The nanobody covered a patch of strands, a short helical turn and the N-terminal loop on the Sphingomonas UPF0235 protein LVY65_04960. This surface mixed small, largely nonpolar side chains with a few charged ones. All structures here were modeled, so every effect on binding should be read as a prediction, not a measurement.

Target sequence: MKRPDAGCAIAIRVTTRSSKPGIGDWRKDADGREELEIRVSAAPTDGEANAAVIKLLAKKLGIPRSSIEIVSGESSRHKRIALAIDEAELRTRLS

Starting nanobody, numbered sequentially along the chain: QVQLQESGGGLVQAGGSLRLSCAASRSLTFGFQANWYRQPPGMQRELVATITLDGRTDYADSVKGRFTISRDRARNTVYLQMNSLKPEDTGVYYCNAYALDLSTDKFGDYWGQGTQVTVSS

Predicted structure:
Amino acid sequence: MKRPDAGCAIAIRVTTRSSKPGIGDWRKDADGREELEIRVSAAPTDGEANAAVIKLLAKKLGIPRSSIEIVSGESSRHKRIALAIDEAELRTRLS
Amino acid sequence: QVQLQESGGGLVQAGGSLRLSCAASRSLTFGFQANWYRQPPGMQRELVATITLDGRTDYADSVKGRFTISRDRARNTVYLQMNSLKPEDTGVYYCNAYALDLSTDKFGDYWGQGTQVTVSS
């Protein structure tokens, strides 16, 4: 079984109950740190919204859902996501 | 600082069972791959079992059918269930993970300090 070659973490901001689900733009917070906006149609129940976030990211990035983990902020609209993909490649695929 | 901590080792008679646990610290994601290694007395450390984030597993031939690696994501813990133990299974068992440390944002390779397993005949 092959060891993962790369990984990164990103910060995201989740909007629930959206009529236009999808991956939005990078925005800077008050500290100048980037967050990726993600919109899901799911209710703010963490299990549903979190599953929808992972599904959207996996689809957009072309990586398995098993390569994506919510590592903090499970109950918050501000979440940190670990992904088994190089960060530069992640940003290329999201643009 | 201790990032992975093994527990559950001890002395057991041949044919017995033990369950090892590996708990990750709060700052460490448990990662995309977790492994158990063992170091028998006077020998090199060897890979025993692997589990991926999606639950796929692989085992050394010497333990297939006897050992089971599993994962509890909610508890940030990986287990090794060891059945039908043999004296040859004696050694120090180490937990290893390829994981992200949230405090440093560094993806890397993390090791526990090991737990002794002794199987008497």

At the start, CDR1 lay against the target's strands, CDR2 reached the helical turn at target S66, and CDR3 bridged the strands and the N-terminal loop. Binder R73 and D105 formed salt bridges with target E69 and R80, respectively. Each candidate carried swaps in the binder and was compared with the current lead, initially this starting design.

Modeling L53H+L100Y suggested poorer binding to the target. In CDR2, L53 had packed on target S66, I68 and E69, while L100 in CDR3 covered target A9 and A82. With rings replacing both leucines, no reliable pose emerged to explain the loss.

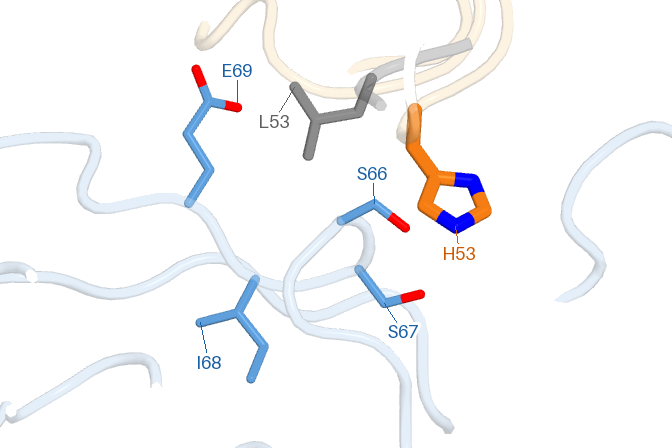
L53H overlaid on the earlier pose near target S66 to E69, with the old side chain gray, the new one orange and target residues blue. Dashes in these pictures mark polar contacts in a single prediction; the description keeps to bonds found in a majority of the models.

G31I+T50E+F107Y was a probable impairment. Binder G31 had grazed target E69, T50 had touched target M1, and F107 had rested on target P4, A6 and G7. The swaps added bulk, a charge and a hydroxyl, but the pose was too uncertain to blame any one.

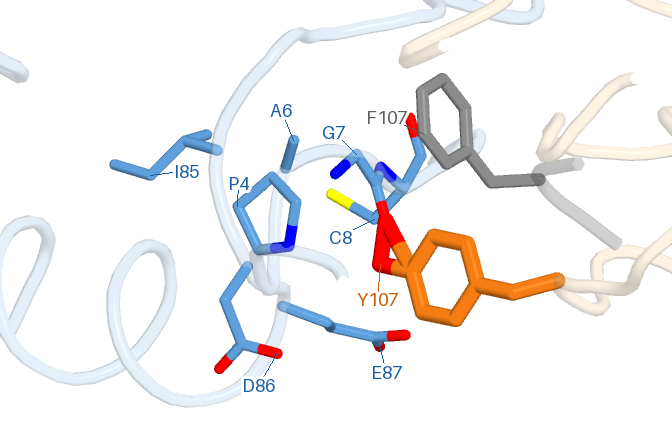
F107Y near target P4, A6, G7 and C8.

F32I+L53H+L100Y was predicted to enhance affinity greatly, and became the current lead. The pose shifted. In CDR1, F32 had covered target S67 and A82 to A84, whereas I32 touched only A84, and binder F30 moved onto target S67, E69 and A82. H53 hydrogen-bonded to target S67, and Y100 kept the leucine's contacts while adding target V71 and a hydrogen bond to R80. Only F32I separated this candidate from the first, so the smaller side chain may have let the two rings settle.

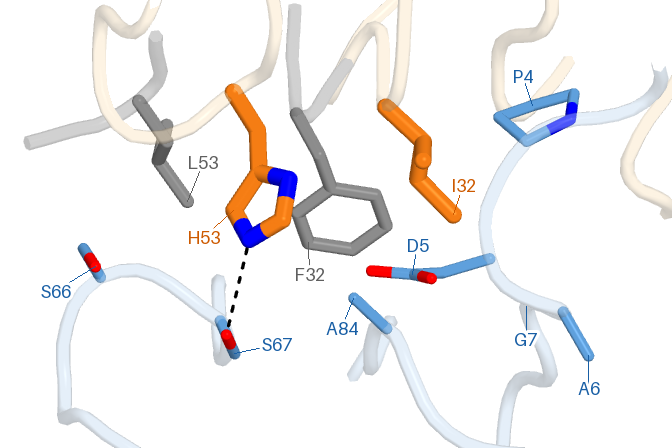
F32I and L53H with target P4 to G7, S66, S67 and A84.

With Q33E+L102R+F107V, the modeled complex seemed more tightly bound, and all three swaps entered the current lead. Binder Q33 had packed on target P4, but the acidic E33 formed a salt bridge with target R3. V107 kept the phenylalanine's packing on target G7, C8 and A82 and added a backbone-to-backbone hydrogen bond with G7, perhaps because a smaller residue allowed a closer approach. R102 gave up the leucine's contact with target V71, and no swap could be credited alone.

The pose shifted again, with binder F30 withdrawing and I32 spreading onto target S67 and L83. In this lead, binder H53 hydrogen-bonded to the backbone of target S66 and I68, and binder D109 also paired with target R3.

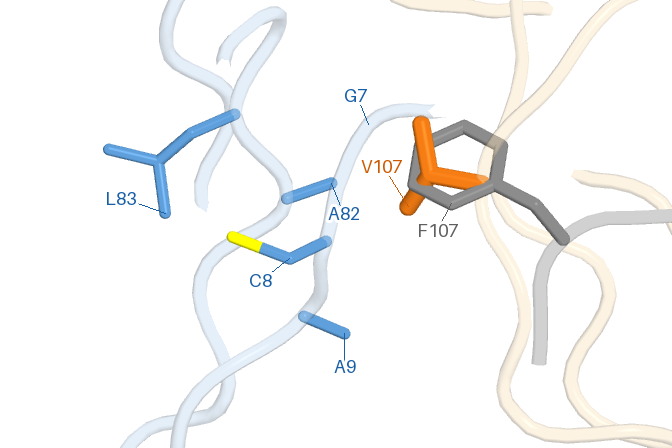
F107V beside target G7, C8, A9, A82 and L83.

If the binder took on F30H+Y98K+V107T, its engagement was expected to be severely impaired. F30 had been peripheral, but Y98 in CDR3 had packed on target R3 and A84 and hydrogen-bonded to the backbone of P4 and G7. No dependable pose was found. Lysine may have been repelled by R3, and threonine put a hydroxyl into V107's largely nonpolar site.

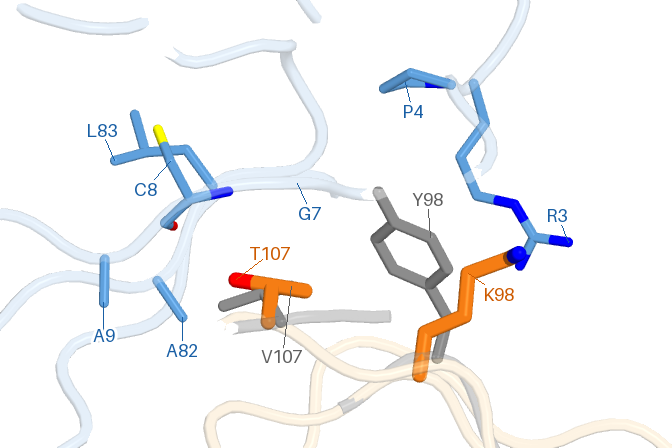
V107T and Y98K overlaid on the earlier pose near target R3, P4, G7, C8 and A82.

The prediction for G31E+D54N+D109Y was sharply reduced affinity. Y109 only brushed target M1 to D5, losing the aspartate's salt bridge with R3. E31 found no stable partner, N54 loosened the contact with target S66, and binder H53 lost its hydrogen bond there. Both ends of the interface appeared to suffer.

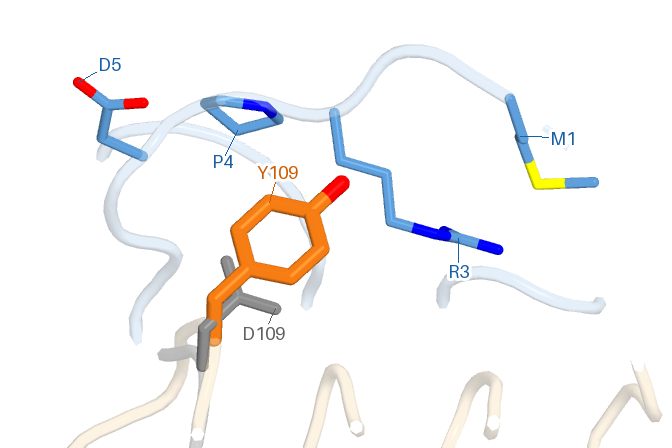
D109Y beside target M1, R3, P4 and D5.

Modeling F30L+I32T pointed to much poorer binding. Position 30 lost only a glancing contact, but T32 left the isoleucine's patch on target S67 and A82 to A84 and merely skimmed S66 and E69. CDR2 lost packing too, suggesting that a smaller, polar residue at 32 could not support the neighboring loop.

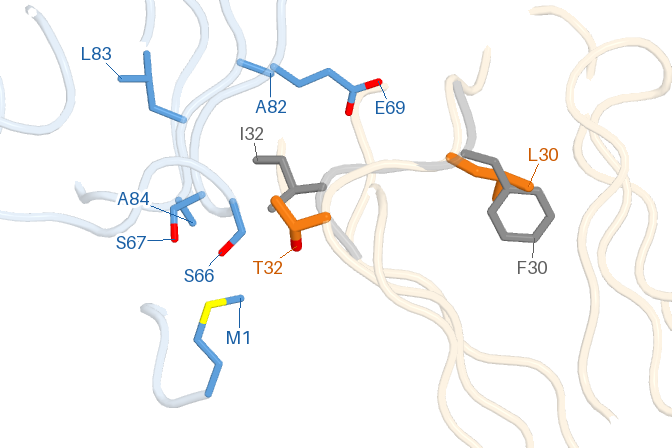
I32T and F30L with target S66, S67, E69 and A82 to A84.

G31D+G108R+D109G was a probable major impairment. The binder adopted a different pose, in which G109 no longer paired with target R3, D31 grazed target G7 instead of E69, and R108 lost the glycine's light touch on target D5 and A6. Removing an acid while adding a base plausibly disfavored the approach to R3.

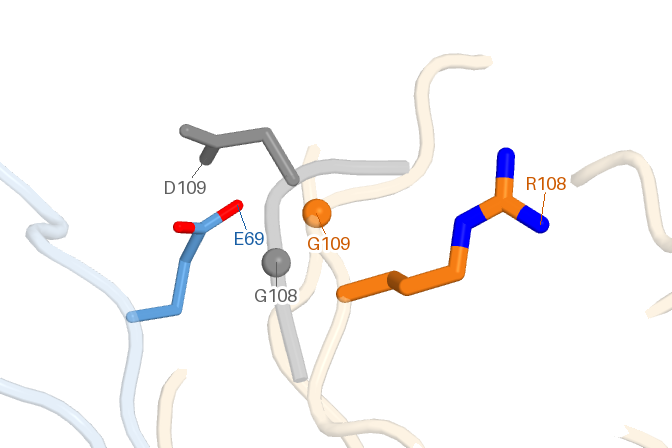
D109G and G108R with target E69, the old binder overlaid on the new pose.

F30Y+Y100K was predicted to lower affinity steeply and yielded no trustworthy pose. F30 had hardly met the target, whereas Y100 had covered target A9, V71 and A82. Lysine probably suited that nonpolar patch poorly, especially with target R80 nearby.

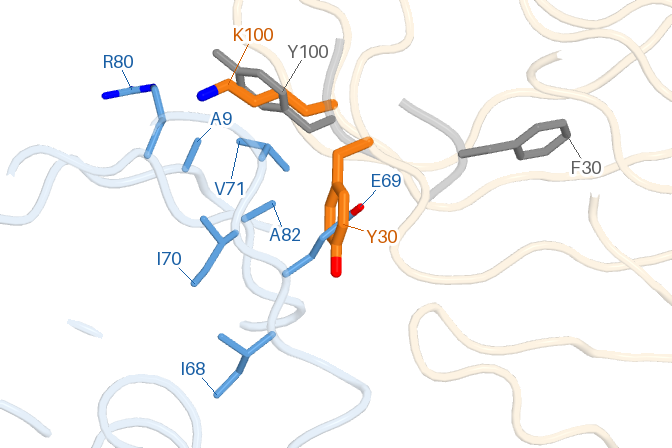
Y100K and F30Y overlaid on the earlier pose near target A9, E69, V71, R80 and A82.

With I32F+H53L+V107F, the modeled complex seemed far more loosely bound, and its pose was unresolved. These swaps restored three starting residues. Leucine could not make the histidine's side-chain hydrogen bonds, and the phenylalanines may have been too bulky for the shifted interface.

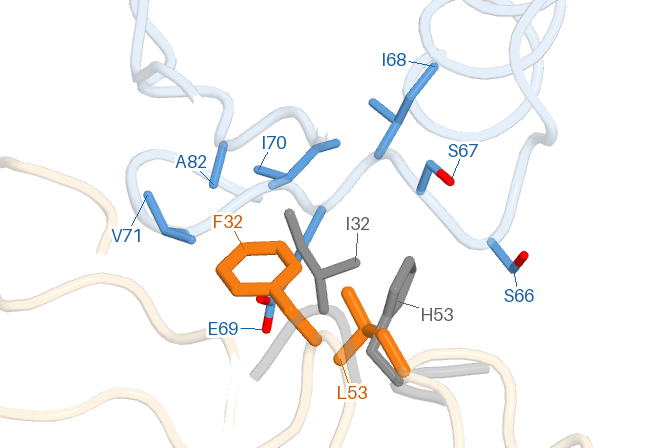
I32F and H53L overlaid on the earlier pose near target S66 to V71 and A82.

Taking on Y100Q+V107A+D109E was expected to weaken engagement greatly. Glutamine and alanine offered less nonpolar surface to the patch around target A82, while glutamate lengthened the acid facing target R3. Without a credible pose, their effects could not be separated.

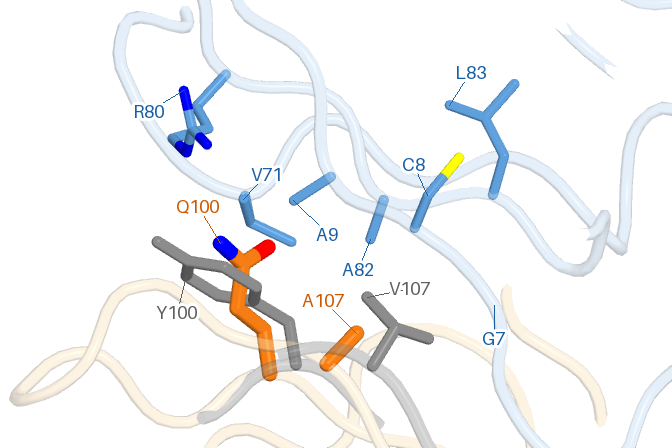
V107A and Y100Q overlaid on the earlier pose near target G7 to A9, V71 and A82.

The forecast for Y98D+D105E was a large drop in affinity, with no settled pose. E105 kept the charge that had paired with target R80, though at a longer reach. Aspartate at 98 was the more drastic change, probably too short to replace the tyrosine's packing and hydrogen bonds.

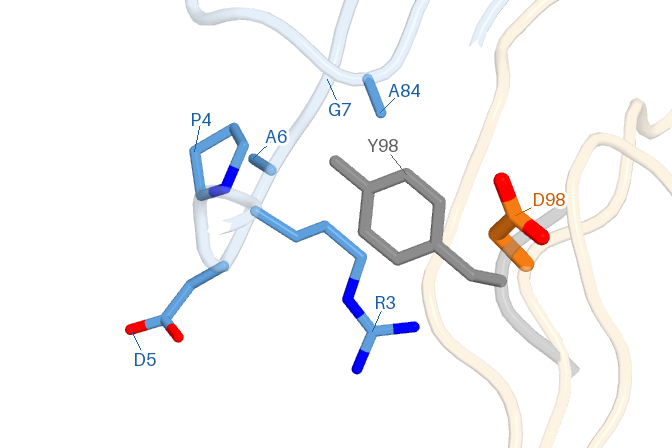
Y98D overlaid on the earlier pose near target R3 to G7 and A84.

Modeling G31K+Y100F suggested much weaker binding. F100 kept the tyrosine's packing on target A9, V71 and A82, while K31 formed no lasting contact, even with target E69. Binder I32 and T52 lost some packing, so replacing the flexible glycine may have disturbed CDR1, although the missing hydroxyl could also have mattered.

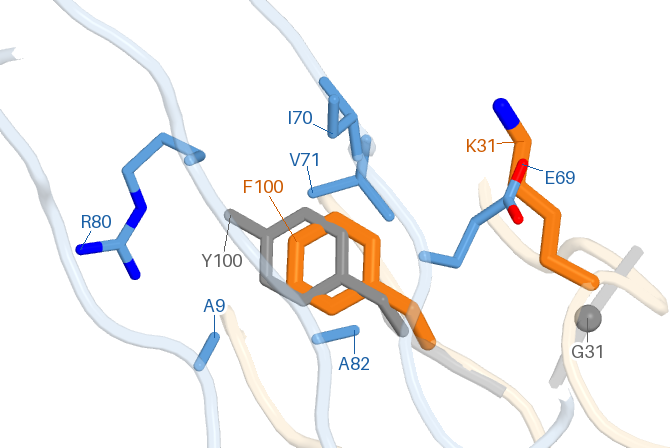
Y100F and G31K with target A9, E69, V71, R80 and A82.

F30L+D54L was a probable improvement and became the current lead. D54 had touched only target S66, but L54 also packed on R65, whose long side chain offers nonpolar surface. L30 made no steady contact, and binder T29 regained target V71. Either swap could have helped, but F30L's presence here suggested that I32T had caused the earlier pair's loss.

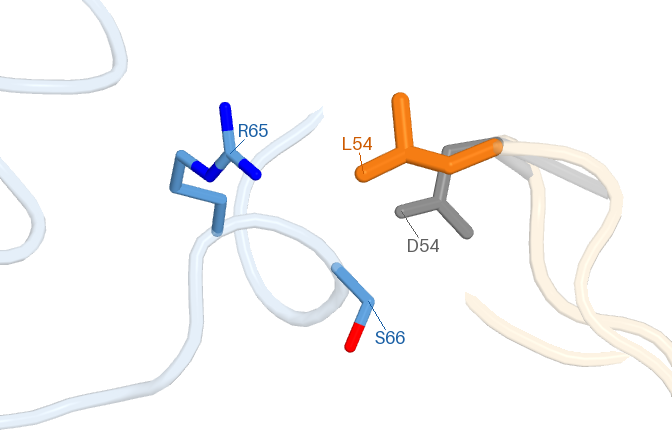
D54L beside target R65 and S66.

H53V+Y98E+V107I was predicted to lower affinity heavily and gave no convincing pose. Valine removed the ring that had hydrogen-bonded to target S66 and I68, glutamate replaced the tyrosine against the N-terminal loop, and isoleucine added bulk by target G7. Any of these could have contributed.

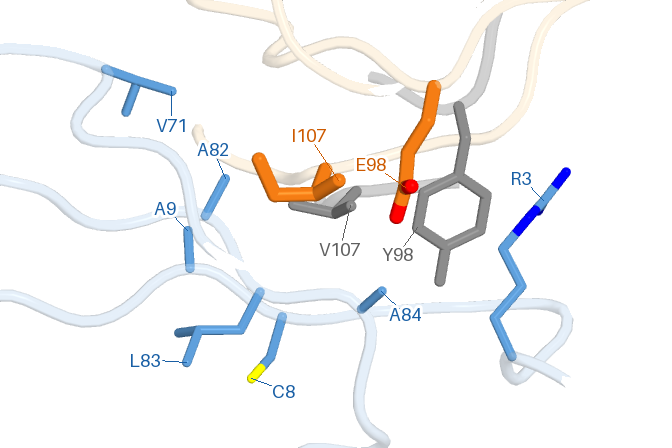
V107I and Y98E overlaid on the earlier pose near target R3, C8, A9 and A82 to A84.

With G31Y+Y98D+V107T, the modeled complex seemed much looser and could not be placed reliably. Tyrosine added bulk where glycine had skimmed target E69, and T107 again brought polarity to a packed site. Acids and a base at 98 had now all accompanied losses, hinting that the tyrosine's shape mattered more than charge.

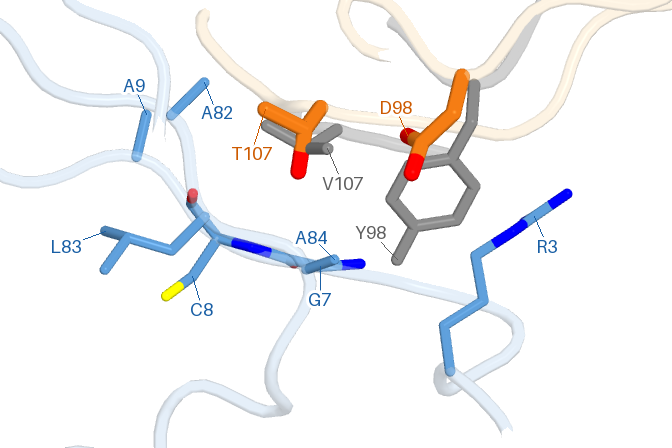
V107T and Y98D overlaid on the earlier pose near target R3, G7 to A9 and A82 to A84.

If the binder took on I32S+D109T, its engagement was expected to fall sharply. I32 had covered target S67 and A82 to A84, with a backbone hydrogen bond to E69, and D109 had paired with target R3. No firm pose emerged, but serine would offer little packing and threonine no charge.

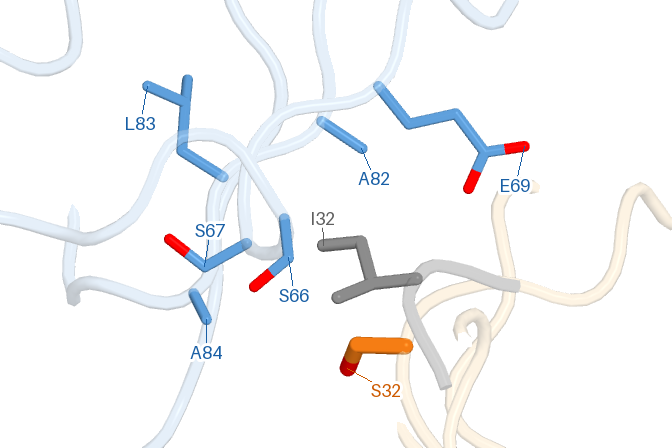
I32S overlaid on the earlier pose near target S66, S67, E69 and A82 to A84.

The best design was therefore the lead established by F30L+D54L. It carried F30L+F32I+Q33E+L53H+D54L+L100Y+L102R+F107V, had a confidently modeled interface, and was predicted to bind far better than the start.

Final nanobody: QVQLQESGGGLVQAGGSLRLSCAASRSLTLGIEANWYRQPPGMQRELVATITHLGRTDYADSVKGRFTISRDRARNTVYLQMNSLKPEDTGVYYCNAYAYDRSTDKVGDYWGQGTQVTVSS

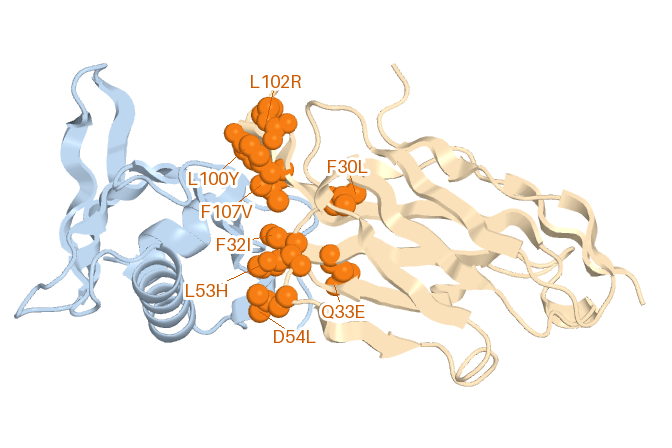
The whole final complex, with the target pale blue, the binder pale orange and side chains that differ from the start as orange spheres.

For this target, the predictions favored compact hydrophobic side chains, binder I32 and V107, around target A82, with Y100 covering target A9 and V71 and Y98 gripping the N-terminal loop. At the helical turn, they favored H53 for hydrogen bonds to the target backbone and L54 for packing on target R65 and S66. Complementary charges framed this core: binder E33 and D109 for target R3, binder D105 for target R80, and binder R73 for target E69.

Because swaps came in groups, the warnings are inferences. The predictions argued against phenylalanine or small polar residues at binder positions 32 and 107, charges at 98 or 100, aliphatic residues at 53, and replacing G31 or D109.